The binder, a nanobody, covered a helical surface of a Lacal_2735 family protein from Flavobacteriaceae, where exposed aliphatic and aromatic side chains lay among charged and polar ones. All structures, and all judgments of whether a mutation strengthened, weakened or maintained binding, were computed rather than measured.

Target sequence: MNRIELIQLQLKKLSRRHKQLLERAYNYKQTDSALSDFFEFRAIKLLNKMNRLKYLSRDLHQEQPMA

Starting nanobody: QVQLVESGGGLVQPGGSLRLSCAASGFTFSSSKMTWVRQAPGKGPEWIAVIFKTGGTNRTDSTKGRFTISRDNAKNTLYLQMTSLKPEDTALYYCAKTEYTGEGVYIDYRGPGTQVTVSS

Folding the sequences together gives this model.
Amino acid sequence: MNRIELIQLQLKKLSRRHKQLLERAYNYKQTDSALSDFFEFRAIKLLNKMNRLKYLSRDLHQEQPMA
Amino acid sequence: QVQLVESGGGLVQPGGSLRLSCAASGFTFSSSKMTWVRQAPGKGPEWIAVIFKTGGTNRTDSTKGRFTISRDNAKNTLYLQMTSLKPEDTALYYCAKTEYTGEGVYIDYRGPGTQVTVSS
Repeated sequence: MNRIELIQLQLKKLSRRHKQLLERAYNYKQTDSALSDFFEFRAIKLLNKMNRLKYLSRDLHQEQPMA
Repeated sequence: QVQLVESGGGLVQPGGSLRLSCAASGFTFSSSKMTWVRQAPGKGPEWIAVIFKTGGTNRTDSTKGRFTISRDNAKNTLYLQMTSLKPEDTALYYCAKTEYTGEGVYIDYRGPGTQVTVSS
């Protein structure tokens, strides 16, 4: 599996974890706002990592100009 | 209709400080979670700070404690105090109102941004 394919697999894993964190944030939204905020912030940190990988994948495509 | 307008960017030398402002309208600002996001050319967007409606704040590790988010609910204004600025902080900085639903999806609204350039 090449580097681009590995990044896309990691992005799918991170997307799933991001959704799970948001669901946990929602489940605590009315009963424990501090815990809800904690899960939401963790989802934001994952979003930053996902954005970094998306731009890395774009840069790697530009390193392969001809197929 | 939500409007966010950033200001306070500009050219600053390394080690300098800037205070960014974000004027908000079209929603109940005092009950909203607000964030600052930056994007440098050729890089992905990066969420750098969040302020929750209860006043709780969190910062990402990328700024290493140099940036502080705050709000003035009487003026409907969000702030980002930046200190010890470095060339790698050069980016378009924009504020965002974020929400999520029971589906786990963020609904994001942002302003056009203010440019911060850190250079000798």

Residues were numbered sequentially along each chain, not by an antibody scheme. In the starting binder's framework, Gln39 and Pro45 met target Tyr55, and Trp47 lay against target Ile44, Leu47 and Asn48. Lys33 of CDR1 paired with target Glu40, CDR2 covered target Asp37 and Phe41, and CDR3 reached target Leu22, Ala25, Tyr26 and Glu40.

## Mutant 1: G104E and Y106I

In CDR3, G104E replaced a glycine that grazed target Leu22, and Y106I a tyrosine that packed against it. Predicted affinity was essentially unchanged, and the starting design was kept. Ile106 made no lasting contact, but binder Val105 settled onto Leu22, perhaps compensating. Glu104 only brushed target His18 and Leu22.

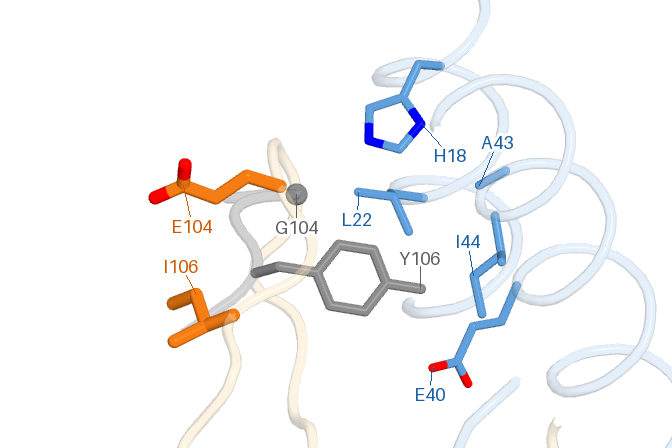
G104E and Y106I, with old side chains in gray, new ones in orange, and target His18, Leu22, Glu40, Ala43 and Ile44 in blue. Here and below, any dashes link polar atoms that lie close in one sampled model; some don't hold up in repeat predictions, and the text doesn't count them.

## Mutant 2: Y100L

Y100L exchanged the CDR3 tyrosine lying against target Ala25, Tyr26 and Glu40. The calculation favored this mutant, which became the best design so far. Leu100 held Ala25 and Tyr26 and added a backbone hydrogen bond to target Lys29, which also formed a salt bridge with binder Glu99. Binder Phe52 gained target Phe41, and binder Val105 reached Glu40. The smaller hydrophobic side chain may have let its neighbors sit closer.

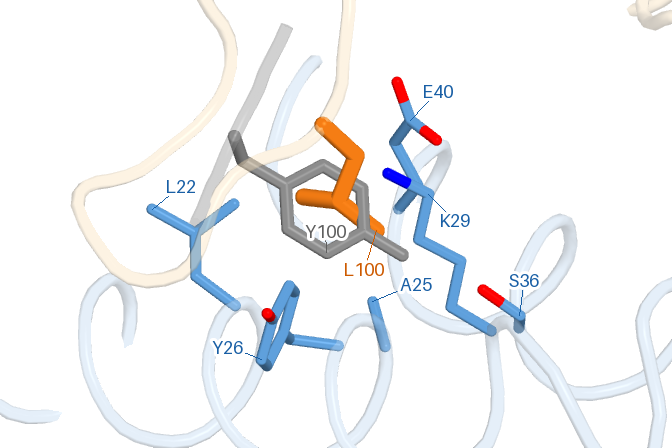
Y100L with target Leu22, Ala25, Tyr26, Lys29 and Glu40.

## Mutant 3: K33Y and L100E

K33Y removed the lysine salt-bridged to target Glu40, and L100E the leucine on target Ala25 and Tyr26. Predicted affinity was far lower. No reliable pose emerged, so contacts could not be assigned. Losing a charge pair while placing a carboxylate on a nonpolar patch was a plausible cause, but the two effects were not separated.

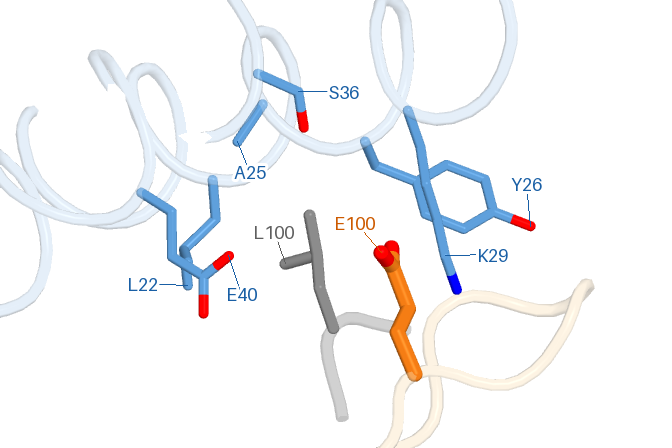
L100E laid onto the earlier design's pose, with target Ala25, Tyr26, Lys29 and Glu40.

## Mutant 4: K33H

K33H changed only the CDR1 lysine paired with target Glu40. It was strongly disfavored by the calculation. His33 hydrogen-bonded to target Asp37 instead, and the surrounding contacts rearranged, with binder Trp47 leaving target Leu47 and binder Glu99 leaving target Lys29. The short, mostly neutral ring probably could not reproduce the reach of lysine.

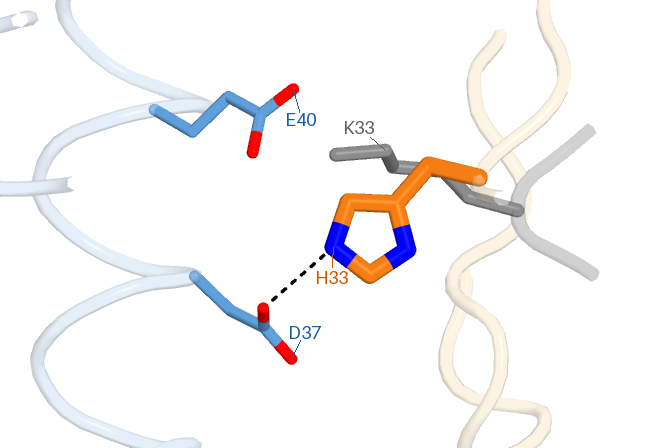
K33H with target Asp37 and Glu40.

## Mutant 5: K33E and E99W

K33E reversed the charge facing target Glu40, while E99W removed the CDR3 partner of target Lys29. Predicted affinity stayed about level, and mutant 2 remained the best design so far. Glu33 sat near the like-charged Glu40, and Trp99 found no stable partner. New packing of binder Val50 on target Ile44, and of binder Leu100 and Tyr106 on target Leu22, may have offset the cost. Neither salt bridge appeared indispensable in this combination.

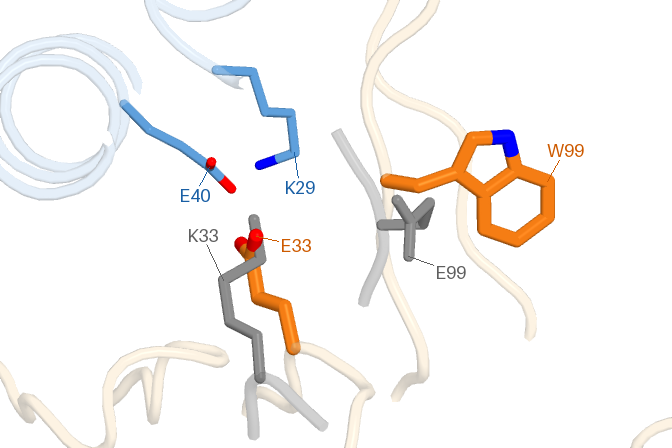
K33E and E99W with target Lys29 and Glu40.

## Mutant 6: L100K and G104M

L100K replaced the leucine contacting target Ala25, Tyr26 and Lys29, and G104M the glycine at the edge of target Leu22. The pair gave a much lower predicted affinity. The binder shifted, and neither new residue held the target. As in mutant 3, a charge at position 100 may have suited the nonpolar patch poorly, although a second mutation was again present.

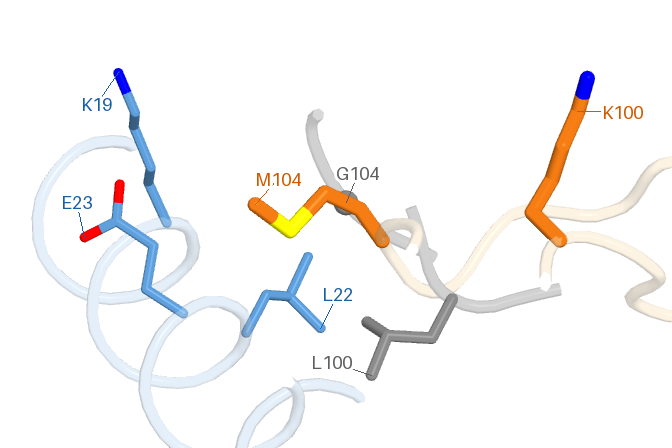
L100K and G104M, with the old binder laid onto the new pose, beside target Lys19, Leu22 and Glu23.

## Mutant 7: G56S and G102R

G56S altered a CDR2 glycine without a regular partner, and G102R a CDR3 glycine that skimmed target Tyr26. Predicted affinity was higher, and both mutations joined Y100L in the best design so far. Arg102 packed against Tyr26, whereas Ser56 scarcely reached target Asp37. Binder Thr60 gained target Phe41, and binder Glu99 lost its salt bridge. Arginine can lay its flat, charged end against an aromatic ring, making it the likelier contributor, though it was not tested alone.

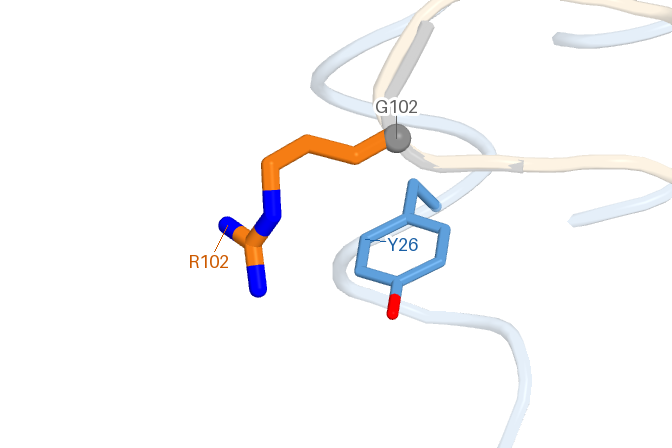
G102R with target Tyr26.

## Mutant 8: R59Y

R59Y replaced a CDR2 arginine on the margin of target Phe41. The calculation showed no clear preference, so mutant 7 was retained. Tyr59 was equally peripheral, which probably explained the tolerance. Elsewhere, binder Glu46 met target Asn48 and binder Glu99 regained target Lys29, while binder Thr60 left Phe41.

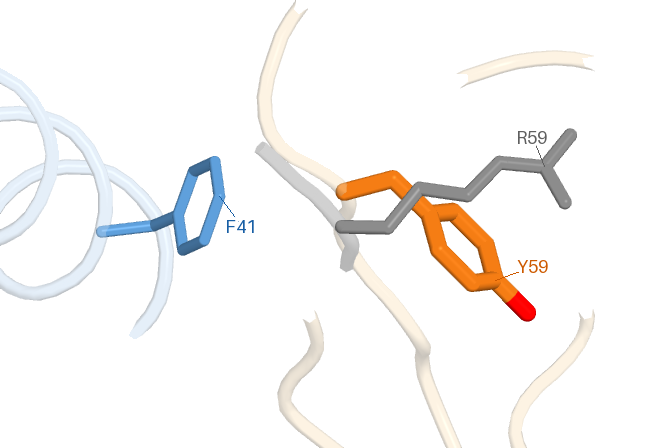
R59Y with target Phe41.

## Mutant 9: L100Y and E103S

L100Y restored tyrosine in place of the leucine on target Ala25 and Tyr26, and E103S shortened a CDR3 glutamate that grazed target Leu22. This combination was disfavored by the calculation. Tyr100 contacted target Leu22, Ala25, Tyr26 and Glu40 and hydrogen-bonded to the Tyr26 backbone, but binder Val105 lost Glu40. Ser103 stayed marginal. In keeping with mutant 2, leucine seemed the better fit despite the ring's broader contacts.

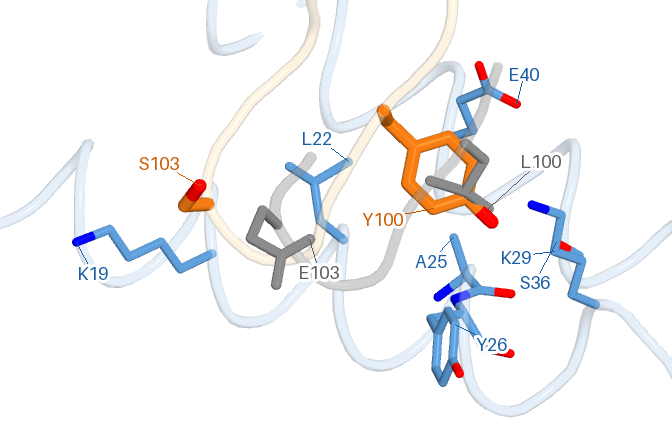
L100Y and E103S with target Lys19, Leu22, Ala25, Tyr26 and Glu40.

## Mutant 10: R59I and E99Q

R59I and E99Q changed residues in light contact with target Phe41 and Lys29, respectively. Predicted affinity was similar, and neither mutation was carried forward. Ile59 remained at the rim of Phe41, and Gln99 had no persistent contact. Because Glu99 already lacked its salt bridge in mutant 7, there was probably little to lose.

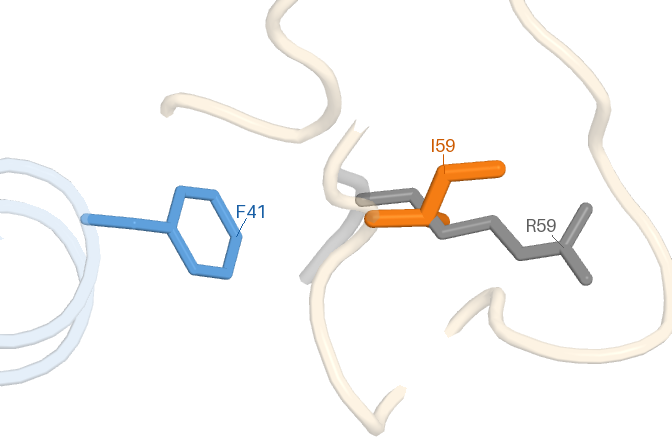
R59I with target Phe41.

## Mutant 11: N58V and R102L

N58V replaced the CDR2 asparagine resting on target Phe41, and R102L the arginine on target Tyr26. Together they lowered predicted affinity. Val58 kept Phe41, but binder Val50 and Thr60 lost it. Leu102 lay against target Glu23 and Tyr26, without a positive charge to complement either the acid or the ring. Either change could have been responsible.

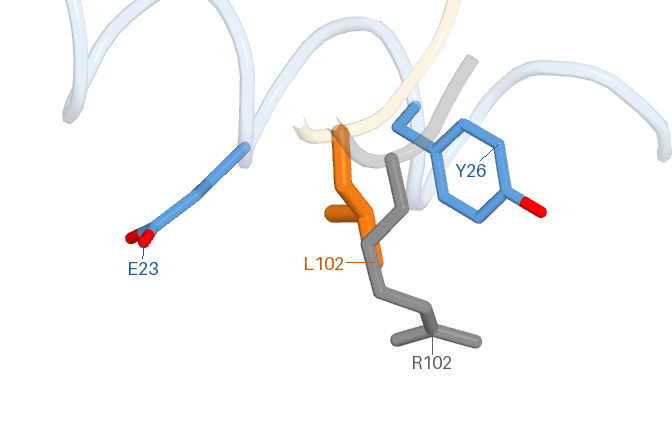
R102L with target Glu23 and Tyr26.

## Mutant 12: R59H and G104E

R59H and G104E altered residues that merely brushed target Phe41 and Leu22, respectively. The mutant had a higher predicted affinity and succeeded mutant 7 as the best design so far. Both new side chains stayed peripheral. Binder Val105 moved from target Glu40 to Leu22, binder Glu46 met target Asn48, and binder Leu100 lost its hydrogen bond to target Lys29. A nonpolar partner for Val105 may have helped, but the contacts offered no firm explanation.

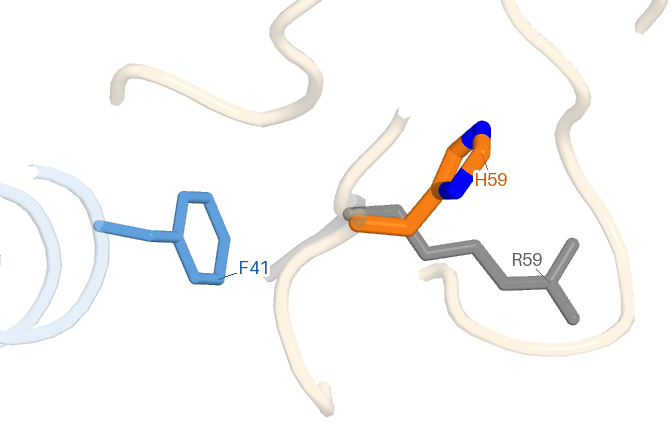
R59H with target Phe41.

## Mutant 13: V50I and F52L

In CDR2, V50I enlarged the valine on target Phe41, and F52L removed the ring spanning target Asp37 and Glu40. The calculation strongly disfavored the pair. Ile50 still met Phe41, while Leu52 reached only Asp37. Loss of the broad aromatic face or crowding by isoleucine may have mattered, although the contact changes were modest for so large an effect.

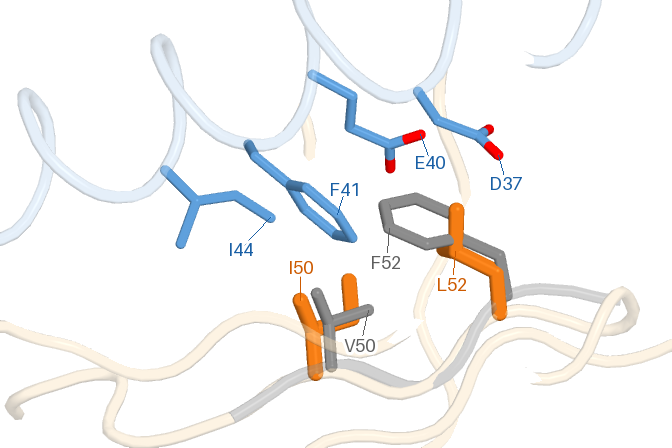
V50I and F52L with target Asp37, Glu40, Phe41 and Ile44.

## Mutant 14: T101M and E104L

T101M and E104L put hydrophobic side chains at two CDR3 positions bordering target Leu22, with Thr101 also skimming target Tyr26. Predicted affinity was lower. Neither new residue packed firmly, and binder Val105 lost target Leu22 and Ile44. The mutations probably disturbed the loop without supplying contacts of their own.

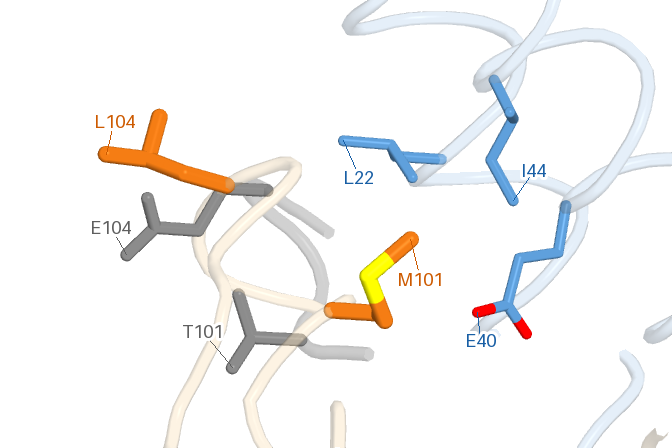
T101M and E104L, with the old binder laid onto the new pose, beside target Leu22, Glu40 and Ile44.

## Mutant 15: N58Y and V105Y

N58Y replaced the asparagine on target Phe41, and V105Y the valine bridging target Leu22 and Ile44. The double tyrosine mutant was disfavored by the calculation. Both rings kept those partners, and Tyr105 added target Glu40 as binder Leu100 moved from Glu40 to Leu22. Extra bulk may have crowded CDR3, though a cost from Tyr58 could not be excluded.

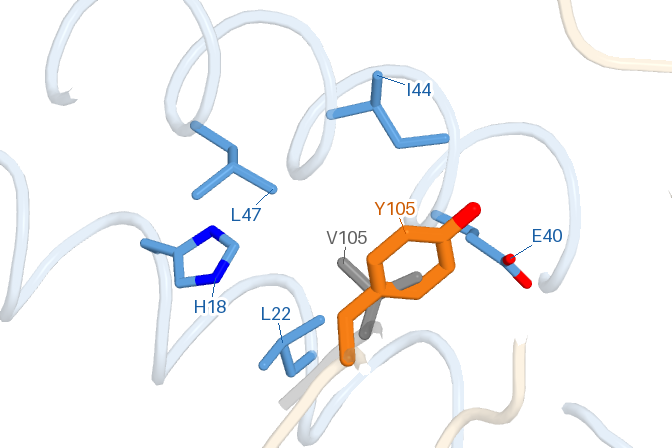
V105Y with target His18, Leu22, Glu40, Ile44 and Leu47.

## Mutant 16: F52Y and R102G

F52Y added a hydroxyl to the ring on target Asp37 and Glu40, and R102G removed the side chain on target Tyr26. A lower predicted affinity resulted. Tyr52 retained only Asp37, and Gly102 made just glancing contacts around Tyr26. Both losses plausibly contributed, consistent with mutants 7 and 13.

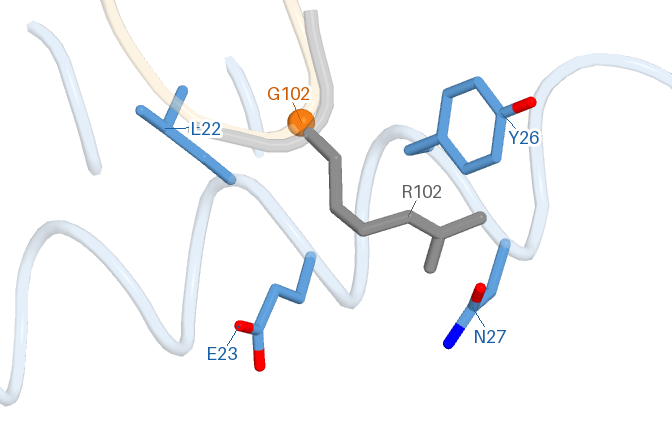
R102G with target Leu22, Glu23, Tyr26 and Asn27.

## Mutant 17: N58H

N58H exchanged the asparagine lying against target Phe41. Predicted affinity was about the same, and the mutation was not adopted. His58 packed against the same ring, suggesting that either polar, planar group could serve there.

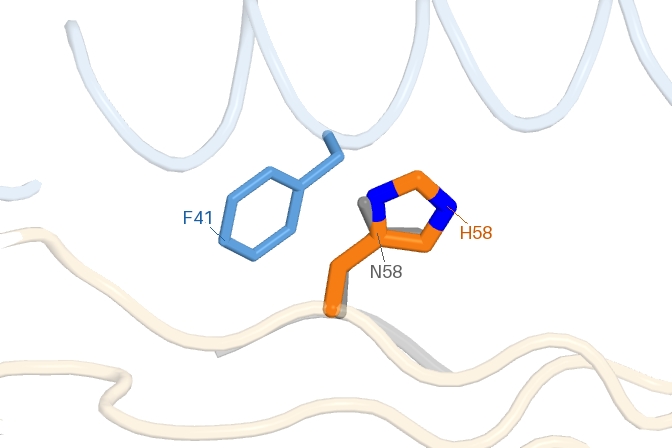
N58H with target Phe41.

## The resulting design and its interface

Mutant 12 was the best design overall. It carried G56S, R59H, Y100L, G102R and G104E, its interface was modelled with confidence, and its predicted affinity was far higher than that of the starting nanobody.

Final sequence: QVQLVESGGGLVQPGGSLRLSCAASGFTFSSSKMTWVRQAPGKGPEWIAVIFKTGSTNHTDSTKGRFTISRDNAKNTLYLQMTSLKPEDTALYYCAKTELTREEVYIDYRGPGTQVTVSS

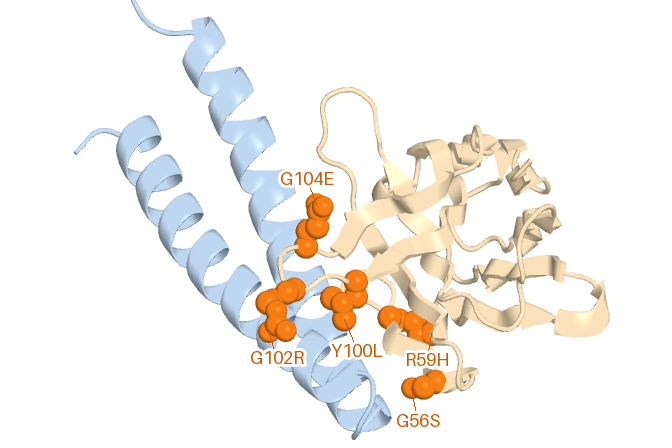
The whole final complex, with the target in pale blue, the binder in pale orange and the side chains that differ from the start as orange spheres.

The predictions favored a binder whose CDR3 offered a medium-sized aliphatic residue at position 100 against target Ala25, an arginine at 102 against target Tyr26, and a compact valine at 105 between target Leu22 and Ile44. In CDR2, they favored keeping Val50 on target Phe41 and Phe52 across target Asp37 and Glu40, with asparagine or histidine at 58. Binder Lys33 was the best-supported partner for Glu40, although glutamate was tolerated alongside E99W. Framework Gln39, Pro45, Glu46 and Trp47 covered the target from Ile44 to Tyr55 but were never varied, while binder positions 59 and 99 accepted diverse side chains.

The calculation disfavored binders with rings at position 33, charge or tyrosine at 100, or leucine or glycine at 102. Because most mutations came in pairs, several of these preferences remained inferences. With that caution, the predictions also argued against replacing Phe52, enlarging Val50 or Val105, and adding hydrophobic bulk at 101 and 104, where it found no firm contact with the target.